Nanobody substitutions against an Oceanospirillaceae PepSY domain-containing protein

The surface covered by the nanobody was a loop running into a helix, together with two neighbouring loops, on a PepSY domain-containing protein from Oceanospirillaceae. Nothing here was made or assayed: all structures and binding effects are predictions.

Target: MKALLLSALLTISAFSGTVQAHGDHGAISESGAMNIATRVVQKMTLRDYGYTAGQLDTSWQSIGKDQVVLKESGENFYVVEVTKSGSDEKVYVKVLLDGSISDVSKVYPF

Starting nanobody: QVQLQESGGGLVQAGGSLRLSCAAAGRTVSDYDMGWFRQAPGKEREFVGTMFRVSGSTYYADSVKGRFIISRDNAKNTVYLQMNSLKPEDTAVYYCAAGSPGYLRIEDYDYWGQGTQVTVSS

Predicted starting complex, target first:
């Protein structure tokens, strides 16, 4: 529970907050980025995480491999395109090289 | 299972070039993300670069970017590491690795060669 510790650990959290929890694992791979993107889209059906796309409806819970493609490979990020089941509707997930999500949007480019 | 064997290591002068080969048997190199790692004396094994299975594109550690090039020859079931503008700091045992890593780190690659020594002299 590193990054979610209470305010009683503010000093420790401040130093822990400046140390990336996964900074020593290396950069995320293309496959890793696609997997994380799939998982975040599925989680976004359960609640609003504050991304531009907002909360997604339950039709986004079932995502097959053919619905997930690498849209862009930038120097320091990936953009993963996820297509809604039974539709042409898409969301775009910007994954940073440390595996964190910069944003999720229904509009591309960001 | 895939078996990997590196070759092409040796002694080279600073500024020189060397090409390493990673020959695979059992499975096709295009089935994997293929990576190169290296271990200098007294140091931990570190990431050098990888070729992604999905796109065929490559990604390199900052220390070798622009000098090292990974390529693949599917007919020979072999991956290459072309090393240009070599520096003494590139001296290490070089390892080929195969897998489907989530992150570009040692523990995410499944199969490893035995390594080939590269020594760069001043």
């Amino acid at each position: 529970m590193k990054a979610l510790l209470l305010s009683a650990l503010l000093t420790i959290s401040a130093f822990s907050g400046t140390v990336q929890a996964h900074g020593d694992h290396g950069a995320i791979s293309e496959s890793g980025a696609m997997n994380i993107a799939t998982r975040v889209v599925q989680k976004m059906t359960l609640r609003d995480y504050g991304y531009t796309a907002g909360q997604l409806d339950t039709s986004w819970q079932s995502i097959g491999k053919d619905q997930v493609v690498l849209k862009e490979s930038g120097e320091n990020f990936y953009v993963v395109e996820v297509t809604k089941s039974g539709s042409d509707e898409k969301v775009y997930v910007k994954v940073l090289l440390d595996g964190s999500i910069s944003d999720v949007s229904k509009v591309y480019p960001f | 299972q895939v078996q990997l064997q590196e070759s092409g290591g040796g002694l080279v002068q600073a500024g020189g070039s060397l090409r390493l080969s990673c020959a695979a048997a059992g499975r096709t190199v295009s089935d994997y993300d293929m990576g190169w790692f290296r271990q200098a004396p007294g140091k931990e094994r570190e990431f050098v670069g990888t070729m992604f299975r999905v796109s065929g594109s490559t990604y390199y550690a900052d220390s070798v970017k622009g000098r090292f090039i990974i390529s693949r020859d599917n007919a020979k079931n072999t991956v290459y590491l072309q090393m240009n503008s070599l520096k003494p700091e590139d001296t290490a045992v070089y390892y080929c690795a195969a897998g489907s890593p989530g992150y570009l780190r040692i523990e995410d690659y499944d199969y490893w060669g035995q390594g080939t020594q590269v020594t760069v002299s001043s």

Numbering is sequential along each chain, not by an antibody scheme. At the start, the binder's CDR3 lay along target residues His25 to Ser29, its CDR2 met target Glu30, and its framework Lys65 formed a salt bridge with target Glu75. Each mutant was built from and compared with the incumbent, the best design so far. Substitutions always refer to the binder.

Val54Arg+Tyr103Ser came out far behind in the prediction and was dropped. In CDR2, Val54 had only grazed target Glu30 and Ser31, while CDR3's Tyr103 had rested against target His25, Ala27, Ile28 and Gly99. The mutant could not be placed reliably. Losing the broad ring was a plausible cause, though the arginine could also have contributed.

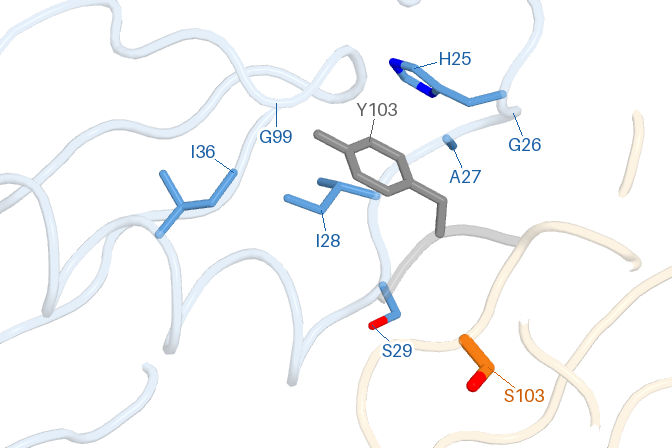
Tyr103Ser near target His25, Ala27 and Ile28, with the old side chain gray, the new one orange and the target's residues blue. Only one of the repeated predictions is pictured each time, with dashes for its possible hydrogen bonds; some don't hold up in repeat predictions, and the text doesn't count them.

Leu104Phe had a large negative predicted effect and was discarded. This CDR3 leucine had lain against target Ala27 and Ser29 and made a backbone-to-backbone hydrogen bond with Ala27. With phenylalanine, the binding position became uncertain. A larger, rigid ring may not fit where the two main chains run so close.

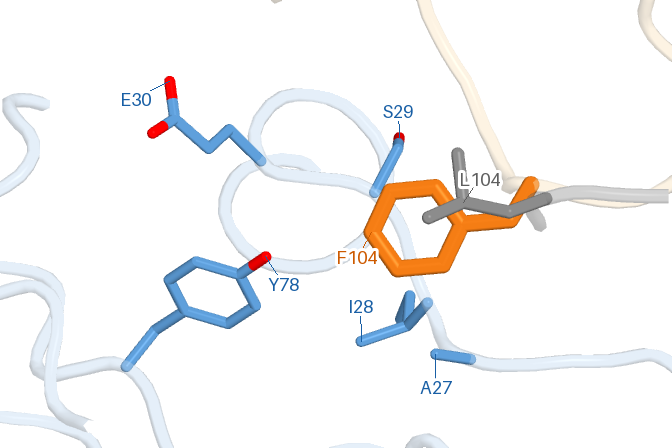
Leu104Phe beside target Ala27, Ser29 and Tyr78.

Phe52Met+Leu104Phe was far inferior by the score and was not kept. CDR2's Phe52 had covered target Ser29 and Glu30, and no dependable complex emerged with the flexible methionine there. Since Leu104Phe alone had done the same, this said little about methionine.

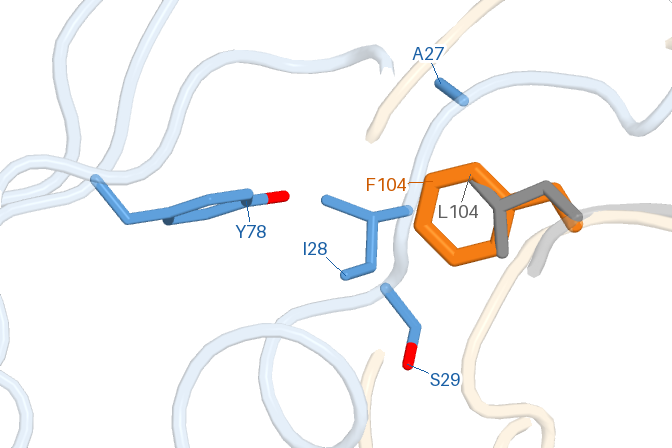
Leu104Phe with target Ala27, Ile28 and Ser29.

Tyr103Thr+Arg105Asp was predicted to destabilize the complex greatly, so the incumbent stayed. Both CDR3 residues had touched target His25. The mutant shortened both side chains and reversed a charge, leaving no trustworthy placement and no way to separate the effects.

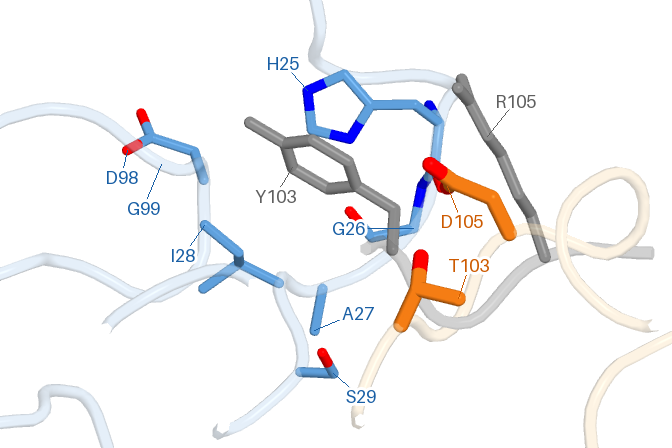
Tyr103Thr+Arg105Asp near target His25, Ala27 and Asp98.

Ser57Arg came out ahead in the prediction and became the incumbent. In CDR2, the serine's hydrogen bond to target Glu30 gave way to an arginine lying against target Ser73. Elsewhere, binder Arg53 gained a hydrogen bond to target Ser31, binder Val54 met target Leu70, and binder Ser55 added a backbone hydrogen bond to Glu30. The longer side chain apparently extended the interface and helped CDR2 settle.

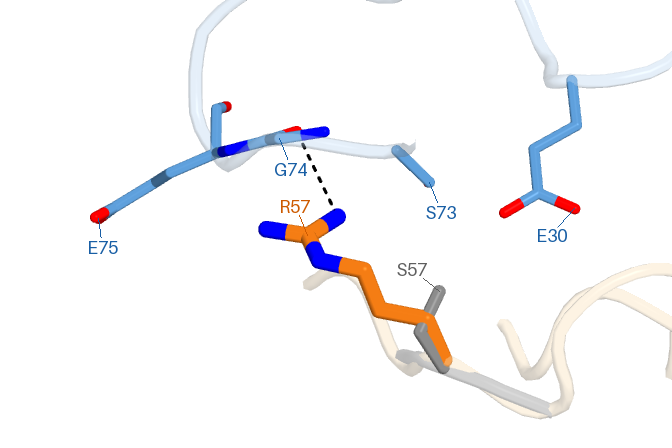
Ser57Arg among target Glu30, Ser73, Gly74 and Glu75.

Ser55His+Tyr103Gln fell far behind in the prediction and was set aside. Ser55 had hydrogen-bonded to target Glu30, and Tyr103 had covered target His25, Ala27 and Ile28. The mutant's position was unresolved. Histidine may have crowded the glutamate, or glutamine may have been a poor stand-in for a flat ring.

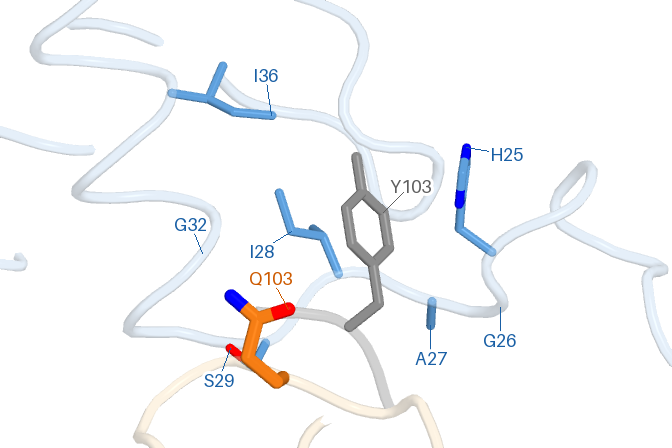
Tyr103Gln beside target His25, Ala27 and Ile28.

For Tyr103Phe, the predicted effect was strongly negative, and tyrosine was retained. Removing only the hydroxyl left the binder without a reliable placement. The tyrosine had shown close contact with target His25, Ala27 and Ile28 but no hydrogen bond to the target, so the contacts did not explain the loss.

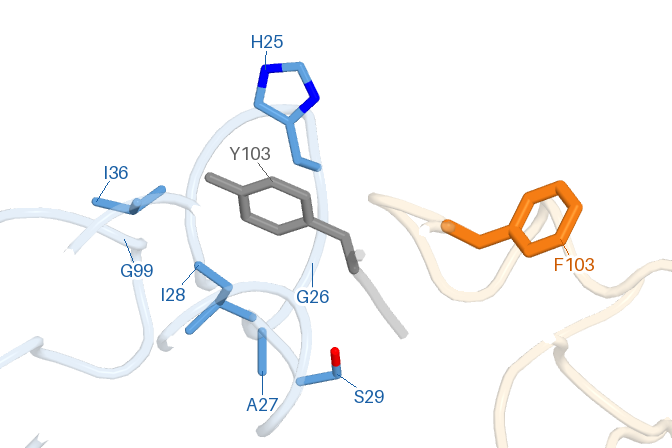
Tyr103Phe against target His25, Ala27 and Ile28.

Ser55Gln+Gly102Leu was much inferior by the score and was dropped. Ser55 had bonded to target Glu30, and CDR3's Gly102 had hydrogen-bonded through its backbone to target Ser29. No credible complex was obtained. Glycine permits close approach and unusual backbone angles, which leucine might have prevented, but the glutamine was not tested separately.

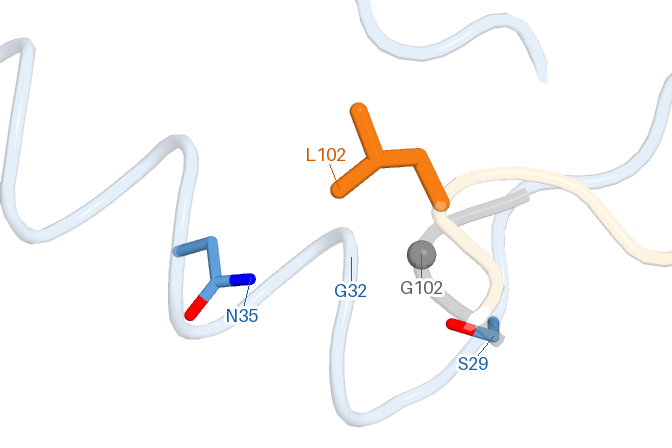
Gly102Leu near target Ser29, Gly32 and Asn35.

Tyr103Ser, this time alone, was predicted to destabilize the complex severely and was discarded. The ring over target His25, Ala27 and Ile28 was gone, and the binder had no well-defined position. Keeping a hydroxyl on a short side chain was evidently no more sufficient than keeping the ring alone.

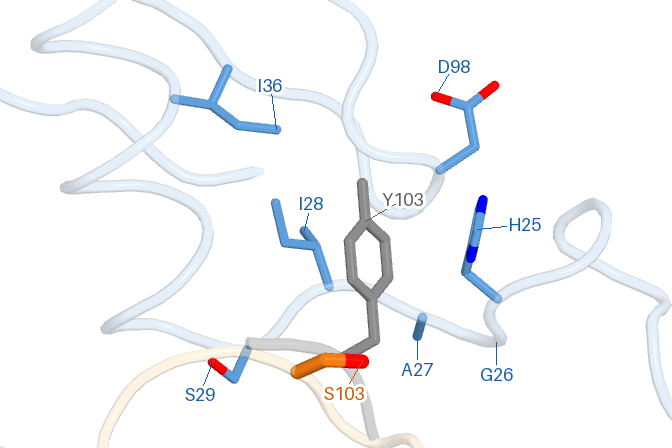
Tyr103Ser with target His25, Ala27 and Ile28.

Asp33Gly+Tyr103Leu came out far behind in the prediction, leaving the incumbent unchanged. CDR1's Asp33 had only brushed target Ser29, and the mutant could not be positioned with confidence. Leucine probably could not replace tyrosine against the target loop, although glycine may also have loosened CDR1.

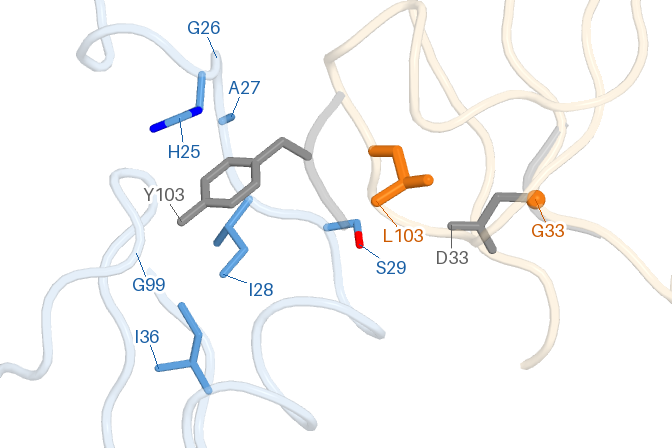
Tyr103Leu+Asp33Gly near target His25, Ile28 and Ser29.

Ser55Thr+Ser100Asn was superior by the score and was carried forward. Threonine kept the hydrogen bonds to target Glu30 and also nestled against it, plausibly through its extra methyl group. In CDR3, Ser100 had made no lasting target contact, whereas asparagine hydrogen-bonded to target Ser31, and binder Arg53 lost its bond to that residue. Either substitution could have supplied the gain.

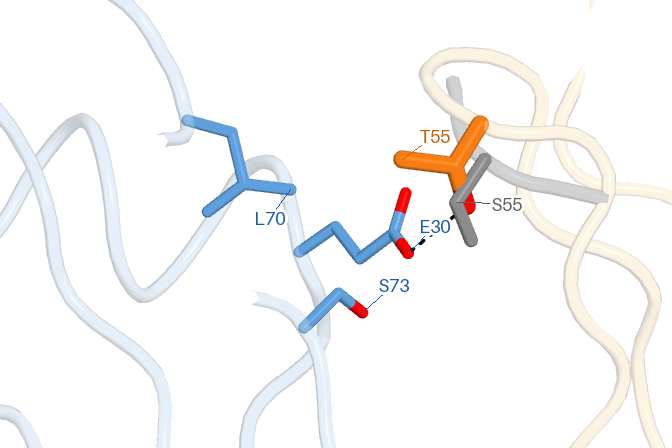
Ser55Thr with target Glu30, Leu70 and Ser73.

Arg105Ala had a negative predicted effect and was not adopted. Alanine still touched target His25, as arginine had, so the contacts offered no clear explanation. The longer side chain may have covered the histidine more fully, or its charge may have helped.

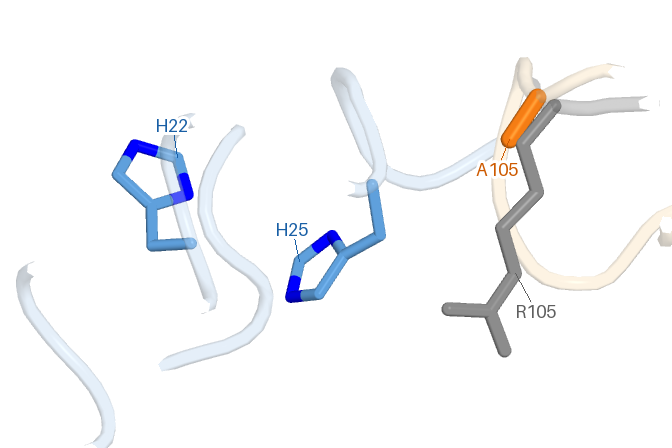
Arg105Ala near target His22 and His25.

Val54Gly+Arg57Ser was far inferior by the score and was dropped. Val54 had leaned on target Met34 and Leu70, while glycine made no persistent contact. Arg57 had by then hydrogen-bonded to target Ser73 and lain along Ser73 and Gly74, whereas serine only skimmed target Glu30. The binder shifted, losing its Thr55 backbone bond to Glu30 and its Lys65 salt bridge to target Glu75. Together, the two side chains seemed to brace CDR2.

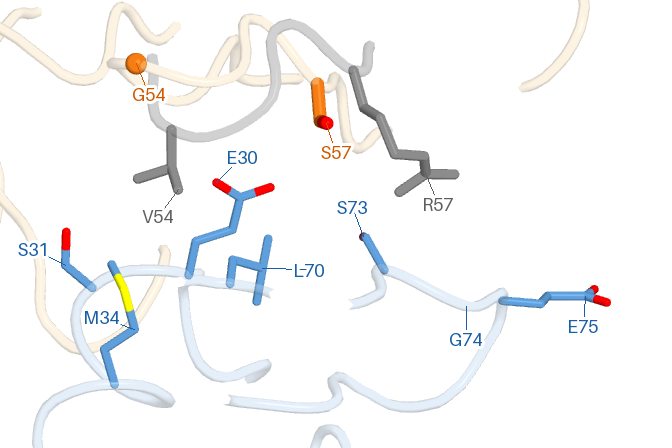
Arg57Ser+Val54Gly among target Glu30, Met34, Leu70 and Ser73.

Val54Ile+Ile106Ala was predicted to stabilize the complex and became the incumbent. Isoleucine lay against target Glu30, where valine had met target Met34 and Leu70. CDR3 position 106 had no stable target contact before or after. The larger branched side chain may have fitted the helix better, but an indirect benefit from alanine could not be excluded.

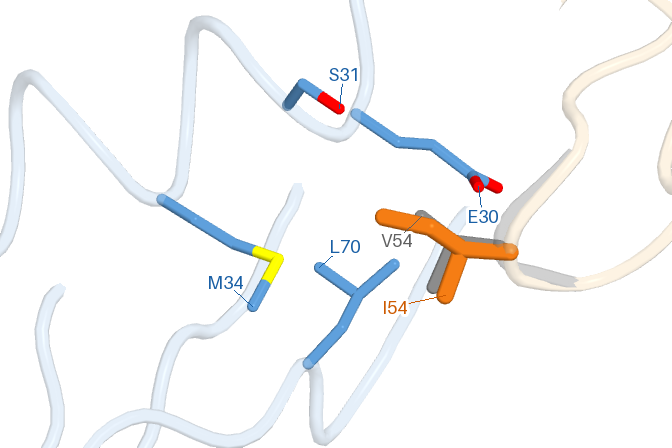
Val54Ile beside target Glu30, Met34 and Leu70.

Thr58Lys was about level in the prediction and was not kept. This CDR2 threonine had been in marginal contact with target Glu75, and lysine made no consistent contact at all. A positive charge near an acidic residue apparently added nothing without reaching it.

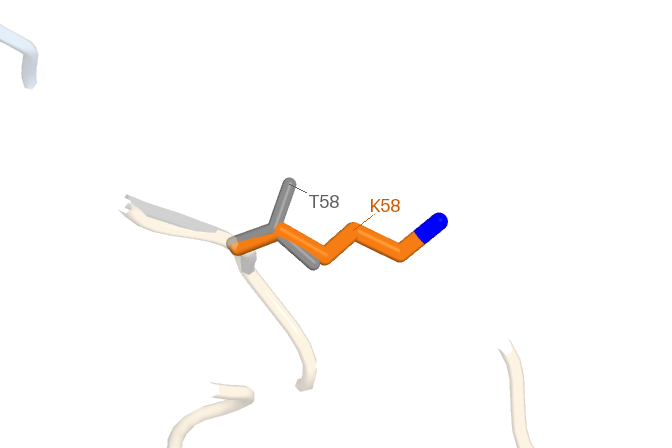
Thr58Lys, with no target residue close enough to be drawn.

Phe52Asn+Arg57Tyr had a large negative predicted effect and was discarded. Phe52 had covered target Ser29 and Glu30. In this incumbent, Arg57 hydrogen-bonded to target Ser73 and the Gly74 backbone and formed a salt bridge with target Glu75. The mutant had no dependable placement, and losing either the ring at 52 or the charge at 57 could have been responsible.

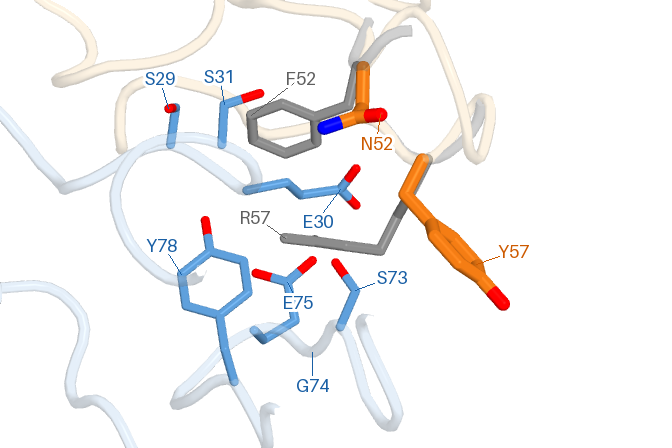
Arg57Tyr+Phe52Asn near target Ser29, Glu30, Ser73 and Glu75.

The best design carried Val54Ile+Ser55Thr+Ser57Arg+Ser100Asn+Ile106Ala. It was far superior to the start by the score, with a confidently predicted interface.

Final nanobody: QVQLQESGGGLVQAGGSLRLSCAAAGRTVSDYDMGWFRQAPGKEREFVGTMFRITGRTYYADSVKGRFIISRDNAKNTVYLQMNSLKPEDTAVYYCAAGNPGYLRAEDYDYWGQGTQVTVSS

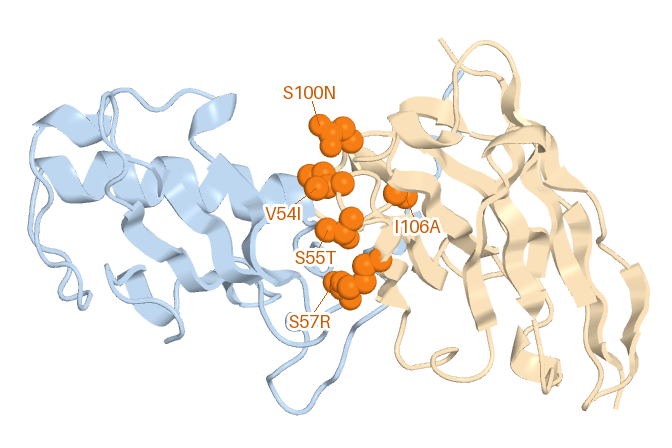
The whole final complex, with the target pale blue, the binder pale orange and side chains that differ from the start as orange spheres.

The predictions favored a binder whose CDR3 followed target His25 to Ser29 closely, with backbone hydrogen bonds from Pro101, Gly102 and Leu104. Side-chain preferences there were tyrosine at 103, leucine over phenylalanine at 104, and arginine over alanine at 105. In CDR2, they favored arginine at 57, reaching the target's Ser73 to Glu75 stretch.

Less certainly, because these positions changed only in pairs, they favored surrounding target Glu30 with an aromatic residue at 52, a branched hydrophobic one at 54 and a small hydroxyl-bearing one at 55, and offering target Ser31 an asparagine at 100. Binder Tyr59 against target Ala27 and Leu97, and salt bridges from binder Lys65 and Asp110 to target Glu75 and Lys2 respectively, completed the modelled interface but were never varied. The changes to avoid, by these predictions, were replacing Tyr103, even conservatively, and adding bulk at 104 or possibly 102, where the backbones met.